User: My target is the GOLD domain of mouse transmembrane emp24 domain-containing protein 5: KECFYQPMPLKASLEIEYQVLDGGELDIDFHLTSPEGRTLVFEQRKSDGVHTIETEDGDYMFCFDNTFSTISEKVIFFELIL

My starting binder is an antibody Fv: VH: QVQLQESGPGLVKPSETLSLTCTVSGFSIEDSMLHWVRQAPGKGLEWLGVIILGIFERYNTPFTSRLTISVDTSKNQFSLKLSSVTAADTAVYYCARLRFLAFRHWGQGTLVTVSS VL: EIVLTQSPDFQSVTPKEKVTITCRASQSTDTIMHWYQQKPDQSPKLLIKHTDTLHSGIPSRFSGSGSGTDFTLTINSLEAEDAATYYCQQKYNLRYTFGQGTKLEIK

The two are predicted to dock like this:
Amino acid sequence: KECFYQPMPLKASLEIEYQVLDGGELDIDFHLTSPEGRTLVFEQRKSDGVHTIETEDGDYMFCFDNTFSTISEKVIFFELIL
Amino acid sequence: QVQLQESGPGLVKPSETLSLTCTVSGFSIEDSMLHWVRQAPGKGLEWLGVIILGIFERYNTPFTSRLTISVDTSKNQFSLKLSSVTAADTAVYYCARLRFLAFRHWGQGTLVTVSS
Amino acid sequence: EIVLTQSPDFQSVTPKEKVTITCRASQSTDTIMHWYQQKPDQSPKLLIKHTDTLHSGIPSRFSGSGSGTDFTLTINSLEAEDAATYYCQQKYNLRYTFGQGTKLEIK
Repeated sequence: KECFYQPMPLKASLEIEYQVLDGGELDIDFHLTSPEGRTLVFEQRKSDGVHTIETEDGDYMFCFDNTFSTISEKVIFFELIL
Repeated sequence: QVQLQESGPGLVKPSETLSLTCTVSGFSIEDSMLHWVRQAPGKGLEWLGVIILGIFERYNTPFTSRLTISVDTSKNQFSLKLSSVTAADTAVYYCARLRFLAFRHWGQGTLVTVSS
Repeated sequence: EIVLTQSPDFQSVTPKEKVTITCRASQSTDTIMHWYQQKPDQSPKLLIKHTDTLHSGIPSRFSGSGSGTDFTLTINSLEAEDAATYYCQQKYNLRYTFGQGTKLEIK
């Protein structure tokens, strides 16, 4: 499980893309959390995703979680547009 | 300004290797999903392959034995080599950049004719 | 492997009419569909991304919808400049596939 933080200002745009490039069934769990700790996106066992969020002021957390896979290492490509 | 531009010979003899280069500007070639797509005259679009430098490559199934894509960061270029060409490989060849799951930027295309 | 089948292959249309182009995937992939427009002697241009989102600068008369295996591109009031060939496109298993294309001409 790897988590990243992106600080954002009020009323801005956060666009997130991810793609699984290698590992097992080419799937990953993804979640995005607001500065207040609310889950905004939760996707399980997906090969890719694209999300656009209108932001509040604070740190957004997004995580790629492979804990459902006990021995598989995964390669993830991701990109942000602010 | 994001730009992609194909270059290479317009005529290639059967059984030889087709070589094309895409020169890019306005983005980092090192971190990009870089694709080749072709279109035979009067036909539809055909995806050929993708590279992310140092991370992975994937080629369309009919081309896995004949196609190589490579990147030269010092020249801001990525290249296509297609071996053992026939008349069926005559097409306009496009380089393209994928972002957010869609082909957002395309070169202008270059026609390659395979003929004796 | 995914095969994308568009319908129709060709359509002659009158300005201001509504045009619908369909794209059927050979299997459901839980994936998104993209649409491109290509005018003669030009590179393809992205129209609709992520099934239903207009790309920047694309007129609102274009729209997209669909899920599972069935996807649709709609032009709500056709203009003469919309005469072109349209392609759907999808990714599956890190391979990219285009539909065979739909050519629209003006009557």

Where does it sit?

Model: Mostly across the target's strands. In heavy CDR3, Phe100 lies against target Glu15, Ile16, Glu17, Val50, Glu79, Leu80 and Ile81, with a backbone hydrogen bond to Glu17. Heavy Leu101 meets target Glu17, Gln19, Asp48 and Val50, and heavy Arg99 forms a salt bridge with Glu79. The light chain reaches target Gln19, Leu21, Leu26, Asp48 and Val50.

Numbering is sequential along each chain, and residues called heavy or light are the binder's. All structures and outcomes here are predicted, not measured.

User: How would binding shift with heavy Phe100 to Leu and light Leu94 to Asn?

Model: It is predicted to stay about the same. The smaller heavy Leu100 keeps target Val50, Ile81 and the Glu17 backbone bond, but gives up the ring's other contacts. In light CDR3, Asn94 leaves target Leu26, stays against Leu21 and hydrogen bonds to the backbone of Val20 and Leu21. A loss and a gain may be cancelling. Neither change is kept.

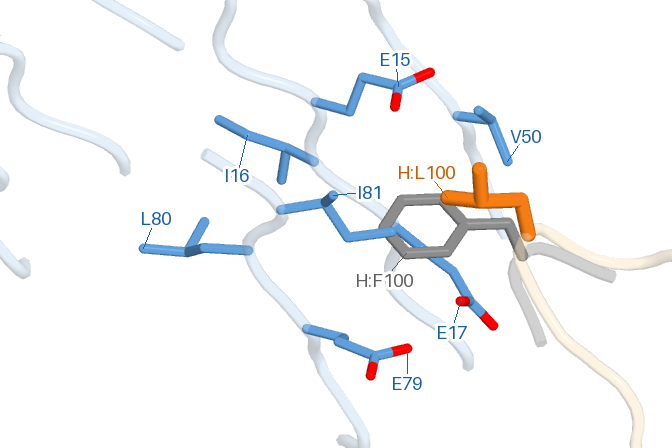
Heavy Phe100 (gray) to Leu (orange), with target residues including Glu17, Val50 and Ile81 in blue. Throughout, dashed lines are the polar contacts of just the one model drawn; the text counts only contacts that most of the models share.

User: If heavy Phe100 to Leu were made alone, would binding suffer?

Model: Yes, predicted binding suffers slightly. Leucine holds target Glu15, Glu17 and Ile81 but misses Ile16, Val50, Glu79 and Leu80. A new salt bridge from heavy Arg97 to target Glu79 apparently falls short of compensating. The starting sequence remains the working design.

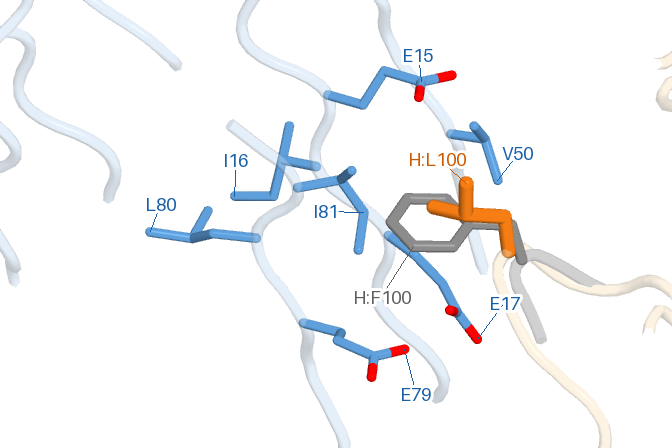
Heavy Phe100 to Leu, near target Glu15, Ile16, Glu17 and Ile81.

User: Could light Thr31 to Ser with light Leu94 to Asn cost some grip?

Model: No, the modelled grip tightens slightly, and this mutant becomes the working design. Position 31, in light CDR1, has no lasting target contact either way. Light Asn94 trades leucine's packing against target Leu21 and Leu26 for hydrogen bonds to the Val20 and Leu21 backbone, while light Asn93 takes over Leu26. An amide pairing with exposed backbone is a plausible source of the gain, though this mutant does not separate the changes.

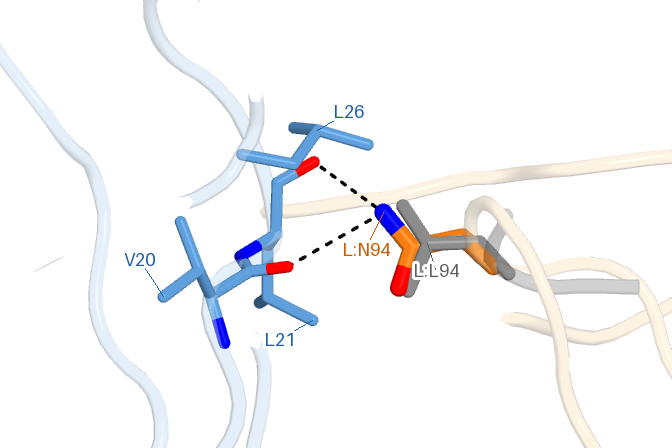
Light Leu94 to Asn, beside target Val20, Leu21 and Leu26.

User: Would ordering heavy Phe100 to Asn give me a better binder?

Model: No, the prediction is a worse one. Asparagine hydrogen bonds to target Glu15 and Glu17 but loses the ring's packing, including against Ile16, Val50 and Ile81. Covering that nonpolar surface seems worth more than adding bonds that must compete with water. Phenylalanine stays.

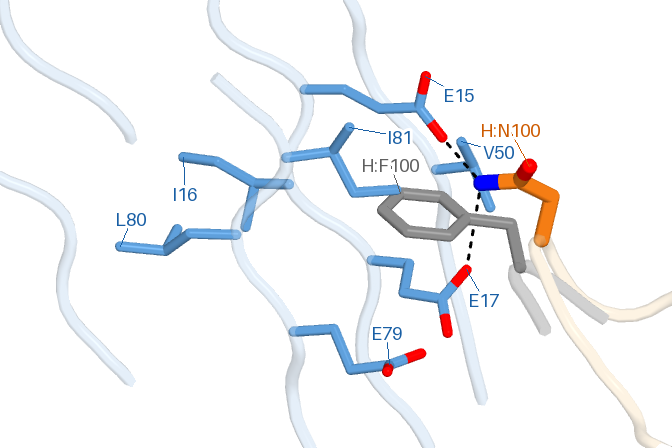
Heavy Phe100 to Asn, with target Glu15, Glu17, Val50 and Ile81.

User: How would binding shift if the current working design took on heavy Phe100 to Leu?

Model: The computed binding hardly moves. Leucine loses target Ile16 and Glu79 but still covers Glu15, Glu17, Val50 and Ile81, and heavy Arg97 and Arg99 add contacts with Glu79. Staying hydrophobic may be why it fares better than asparagine, but it is not adopted.

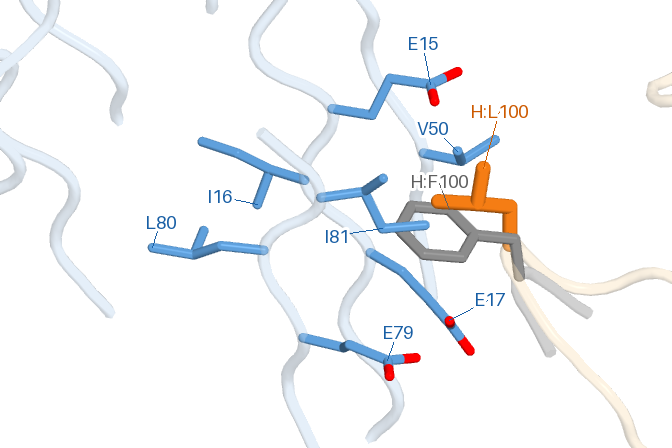
Heavy Phe100 to Leu, among target Glu15, Glu17, Val50 and Glu79.

User: Would binding suffer from heavy Arg99 to Lys?

Model: No, it is expected to hold steady. Lysine preserves the salt bridge to target Glu79 and also rests against that residue, although heavy Phe100 loses its backbone bond to target Glu17. Either positive side chain appears to serve, and arginine stays.

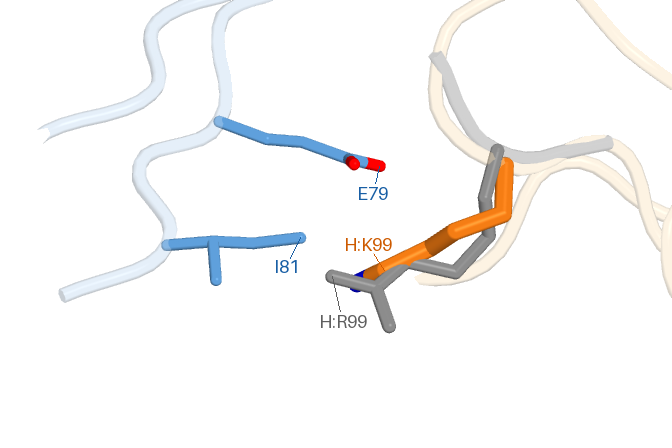
Heavy Arg99 to Lys, next to target Glu79 and Ile81.

User: Could light His50 to Tyr loosen the grip?

Model: No, the predicted grip tightens, so tyrosine joins the working design. Both rings, in light CDR2, lie against target Val50, and the larger, less polar tyrosine may cover it better. Elsewhere, heavy Leu101 regains target Glu17 while heavy Phe100 loses its backbone bond there, so the contacts alone do not settle the reason.

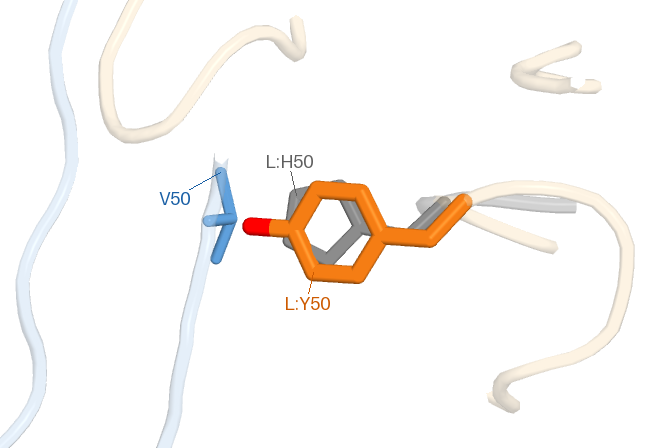
Light His50 to Tyr, at target Val50.

User: Would I get a better binder by ordering light Asp30 to His?

Model: No, an equivalent one is predicted. This light CDR1 aspartate only grazes target Lys46, and histidine finds no stable partner. Heavy Phe100 and Leu101 gain backbone bonds to target Glu17 without evident benefit. The change is dropped.

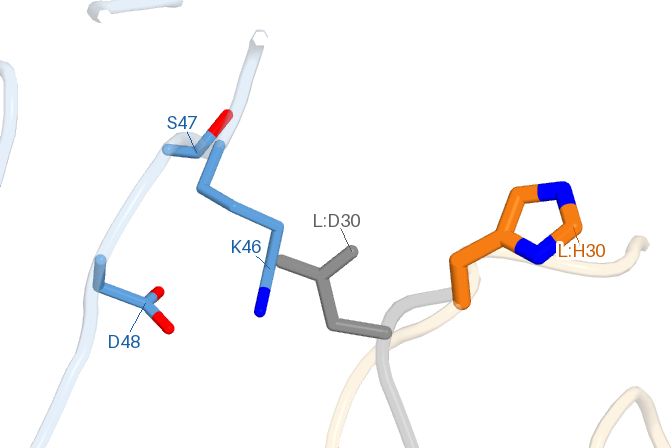
Light Asp30 to His, with target Lys46, Ser47 and Asp48.

User: How would binding respond to heavy Arg58 to Tyr plus heavy Leu101 to Thr?

Model: It is predicted to weaken greatly. In heavy CDR2, Arg58 merely brushes target Leu21, and tyrosine makes no consistent contact. Heavy Leu101 fits against target Glu17, Gln19, Asp48 and Val50, whereas the shorter, more polar threonine scarcely reaches Gln19 and Asp48. Neighbouring heavy Phe100 also loses target Glu15 and Ile16. Losing the leucine is the likelier cause, although the tyrosine may contribute. Neither is kept.

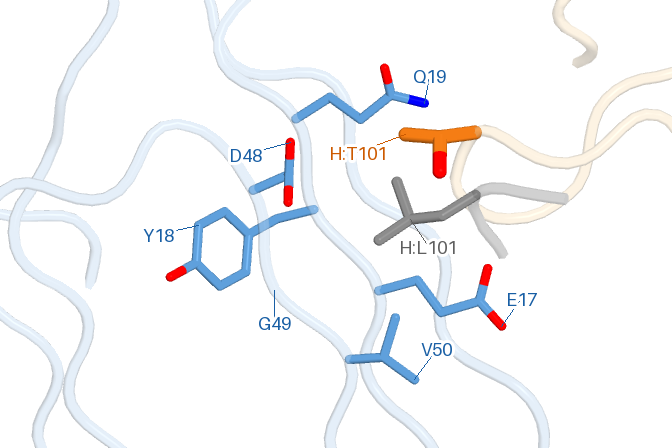
Heavy Leu101 to Thr, facing target Glu17, Gln19, Asp48 and Val50.

User: If I changed light Arg95 to Ile, would binding suffer?

Model: No, modelled binding holds steady. Neither residue at this light CDR3 position engages the target consistently. Light Tyr96 gains a hydrogen bond to target Gln19, seemingly to little effect, and the working design keeps arginine.

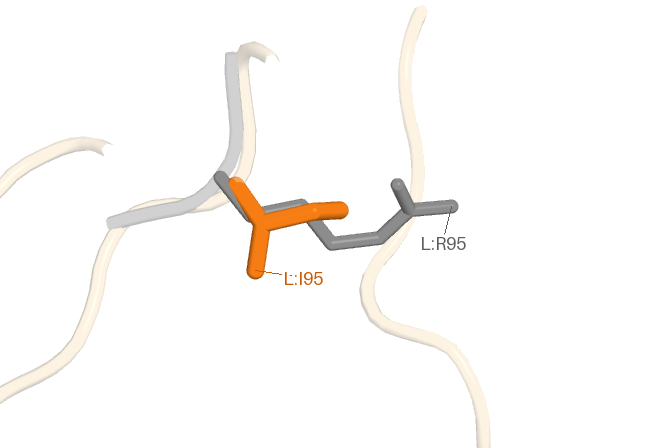
Light Arg95 to Ile, with no target residue near enough to draw.

User: Could heavy Leu101 to Asn with light Asp30 to Gln cost the binder some grip?

Model: Yes, the predicted grip loosens sharply, and both are discarded. Light Gln30 gains packing against target Lys46 and Ser47, plus hydrogen bonds to Ser47. But heavy Asn101 exchanges all of leucine's packing for a hydrogen bond to target Asp48, and heavy Phe100 loses target Ile16 and Glu79. Both mutants with a polar residue at heavy 101 fare much worse, suggesting a need for hydrophobic bulk, though neither isolates that position.

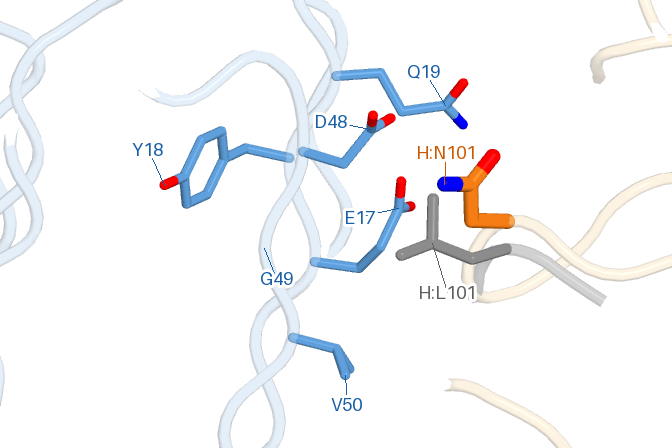
Heavy Leu101 to Asn, opposite target Glu17, Gln19, Asp48 and Val50.

User: Would ordering heavy Ile52 to Val improve on what I have?

Model: No, the expected binding is equivalent. Valine is a carbon smaller but still reaches target Phe77 from heavy CDR2, which may be all this position needs. Isoleucine stays.

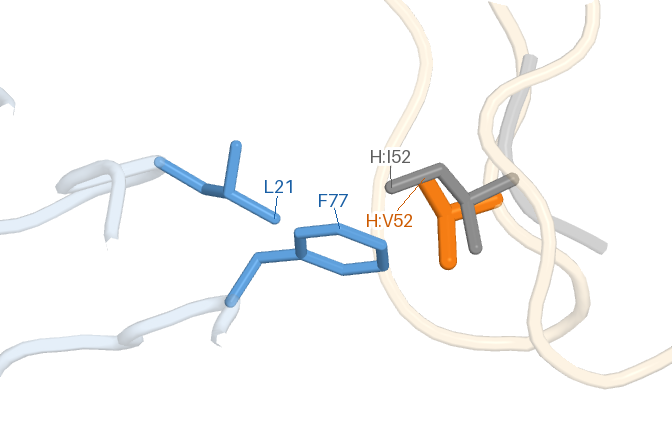
Heavy Ile52 to Val, near target Leu21 and Phe77.

User: How would binding shift with light Ile32 to Tyr?

Model: It is predicted to strengthen slightly. Isoleucine, in light CDR1, has no regular contact with the target, while the longer tyrosine reaches target Val50. A second ring there, alongside light Tyr50, probably shields more nonpolar surface from water. This mutant becomes the working design.

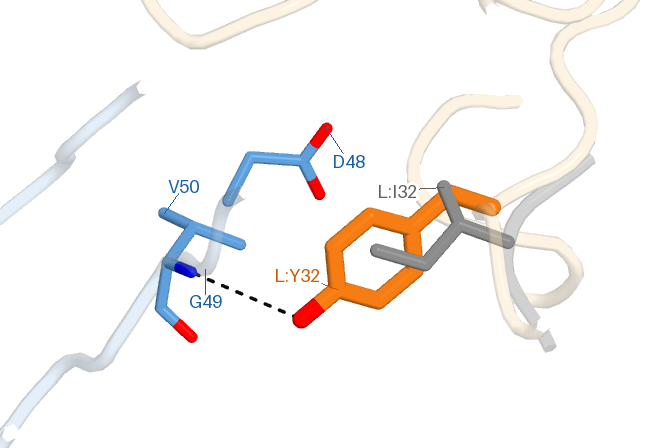
Light Ile32 to Tyr, by target Asp48, Gly49 and Val50.

User: With those tyrosines present, would binding suffer from heavy Phe100 to Leu?

Model: No, computed binding stays about level. Leucine's packing shrinks to target Val50 and Ile81, and the backbone bond, now made to target Glu79, returns to Glu17. The contacts do not readily explain why so much lost packing costs so little. Phenylalanine is retained.

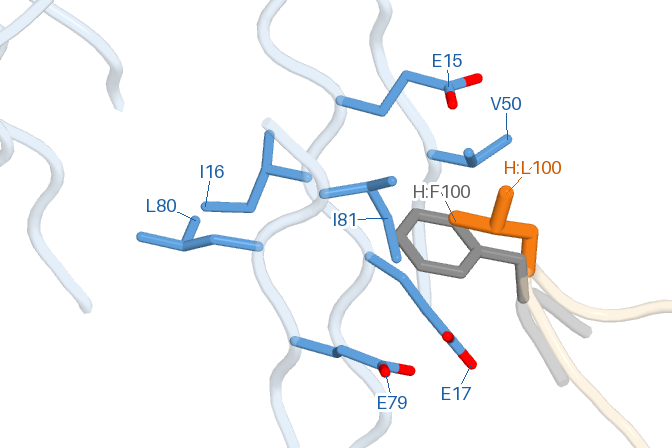
Heavy Phe100 to Leu, with target Glu17, Val50, Glu79 and Ile81.

User: Could light Asp30 to Glu and light Asn94 to Phe weaken the grip?

Model: Yes, the modelled grip loosens. Light Glu30 loses the faint touch on target Lys46. Light Phe94 leans on target Gln19 and Leu21, but its ring cannot make asparagine's hydrogen bonds to the backbone, and light Tyr32 loses target Val50. This fits a preference for an amide at light 94, although either change could be responsible. Neither carries forward.

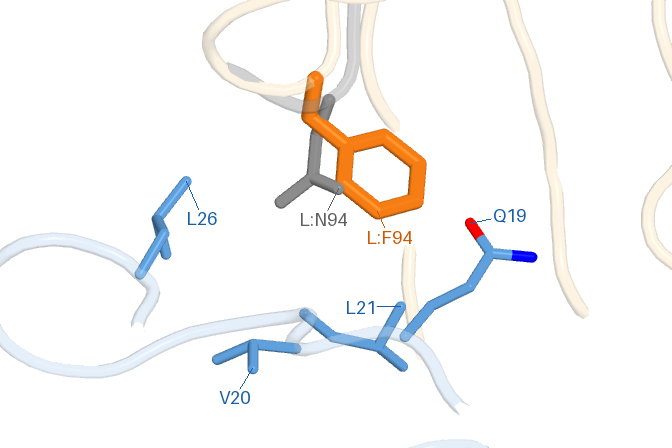
Light Asn94 to Phe, beside target Gln19, Val20, Leu21 and Leu26.

User: Would ordering heavy Glu30 to Ser with heavy Ile52 to Val give me a better binder?

Model: No, a comparable one is predicted. Position 30, in heavy CDR1, makes no sustained contact as either residue. Heavy Val52 now only skims target Phe77, suggesting that close packing there is not critical. The working design is unchanged.

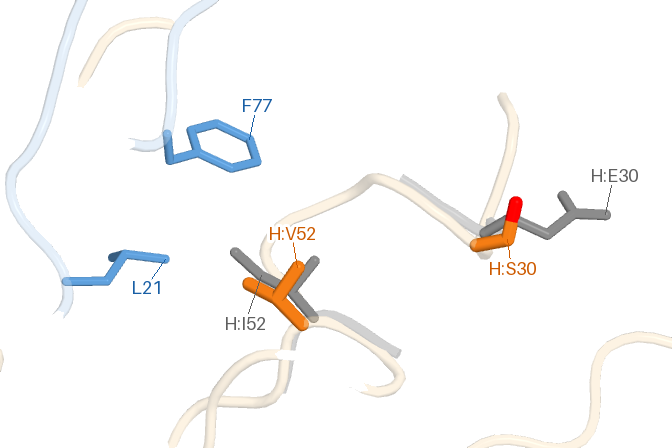
Heavy Ile52 to Val and heavy Glu30 to Ser, with target Leu21 and Phe77.

User: How would binding shift with just heavy Ile52 to Val on this design?

Model: No real shift is expected. Valine sits against target Phe77 as isoleucine does, and the other contacts persist. The two branched side chains look interchangeable here, and isoleucine remains.

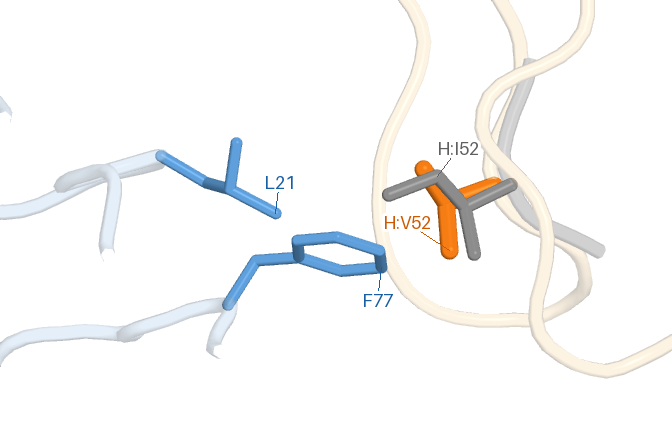
Heavy Ile52 to Val, alongside target Phe77 and Leu21.

User: Which design is best overall, and what does this target want?

Model: The best carries light Thr31 to Ser, Ile32 to Tyr, His50 to Tyr and Leu94 to Asn, with the heavy chain unchanged: VH: QVQLQESGPGLVKPSETLSLTCTVSGFSIEDSMLHWVRQAPGKGLEWLGVIILGIFERYNTPFTSRLTISVDTSKNQFSLKLSSVTAADTAVYYCARLRFLAFRHWGQGTLVTVSS VL: EIVLTQSPDFQSVTPKEKVTITCRASQSTDSYMHWYQQKPDQSPKLLIKYTDTLHSGIPSRFSGSGSGTDFTLTINSLEAEDAATYYCQQKYNNRYTFGQGTKLEIK

Its predicted binding is far better than the starting design's, with moderate confidence in the modelled interface.

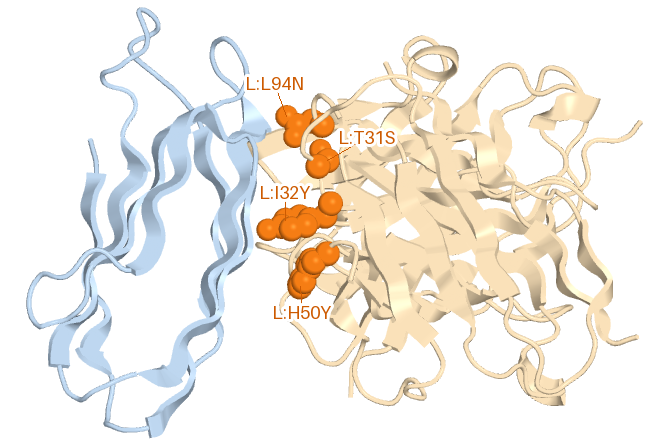
The whole final complex, with the target pale blue, the binder pale orange and changed side chains as orange spheres.

The predictions favor a hydrophobic centre in heavy CDR3. That means leucine at heavy 101, against target Glu17, Gln19 and Asp48, and phenylalanine at heavy 100, over target Ile16, Val50 and Ile81, where leucine does nearly as well. Beside them, heavy 99 can be arginine or lysine to pair with target Glu79.

On the light chain, they favor tyrosines at 50 and, more modestly, 32, both against target Val50. Less certainly, they favor asparagine at light 94, bonding to the target's Val20 and Leu21 backbone. Heavy 52 accepts isoleucine or valine against target Phe77. Heavy Met33, heavy Phe56 and light Lys91 also form part of the interface, but no mutant tests them.

The predictions argue against small polar residues at heavy 100 and probably heavy 101, even when they add hydrogen bonds, and possibly against phenylalanine at light 94. Changes that leave a side chain out of reach of the target appear to offer little.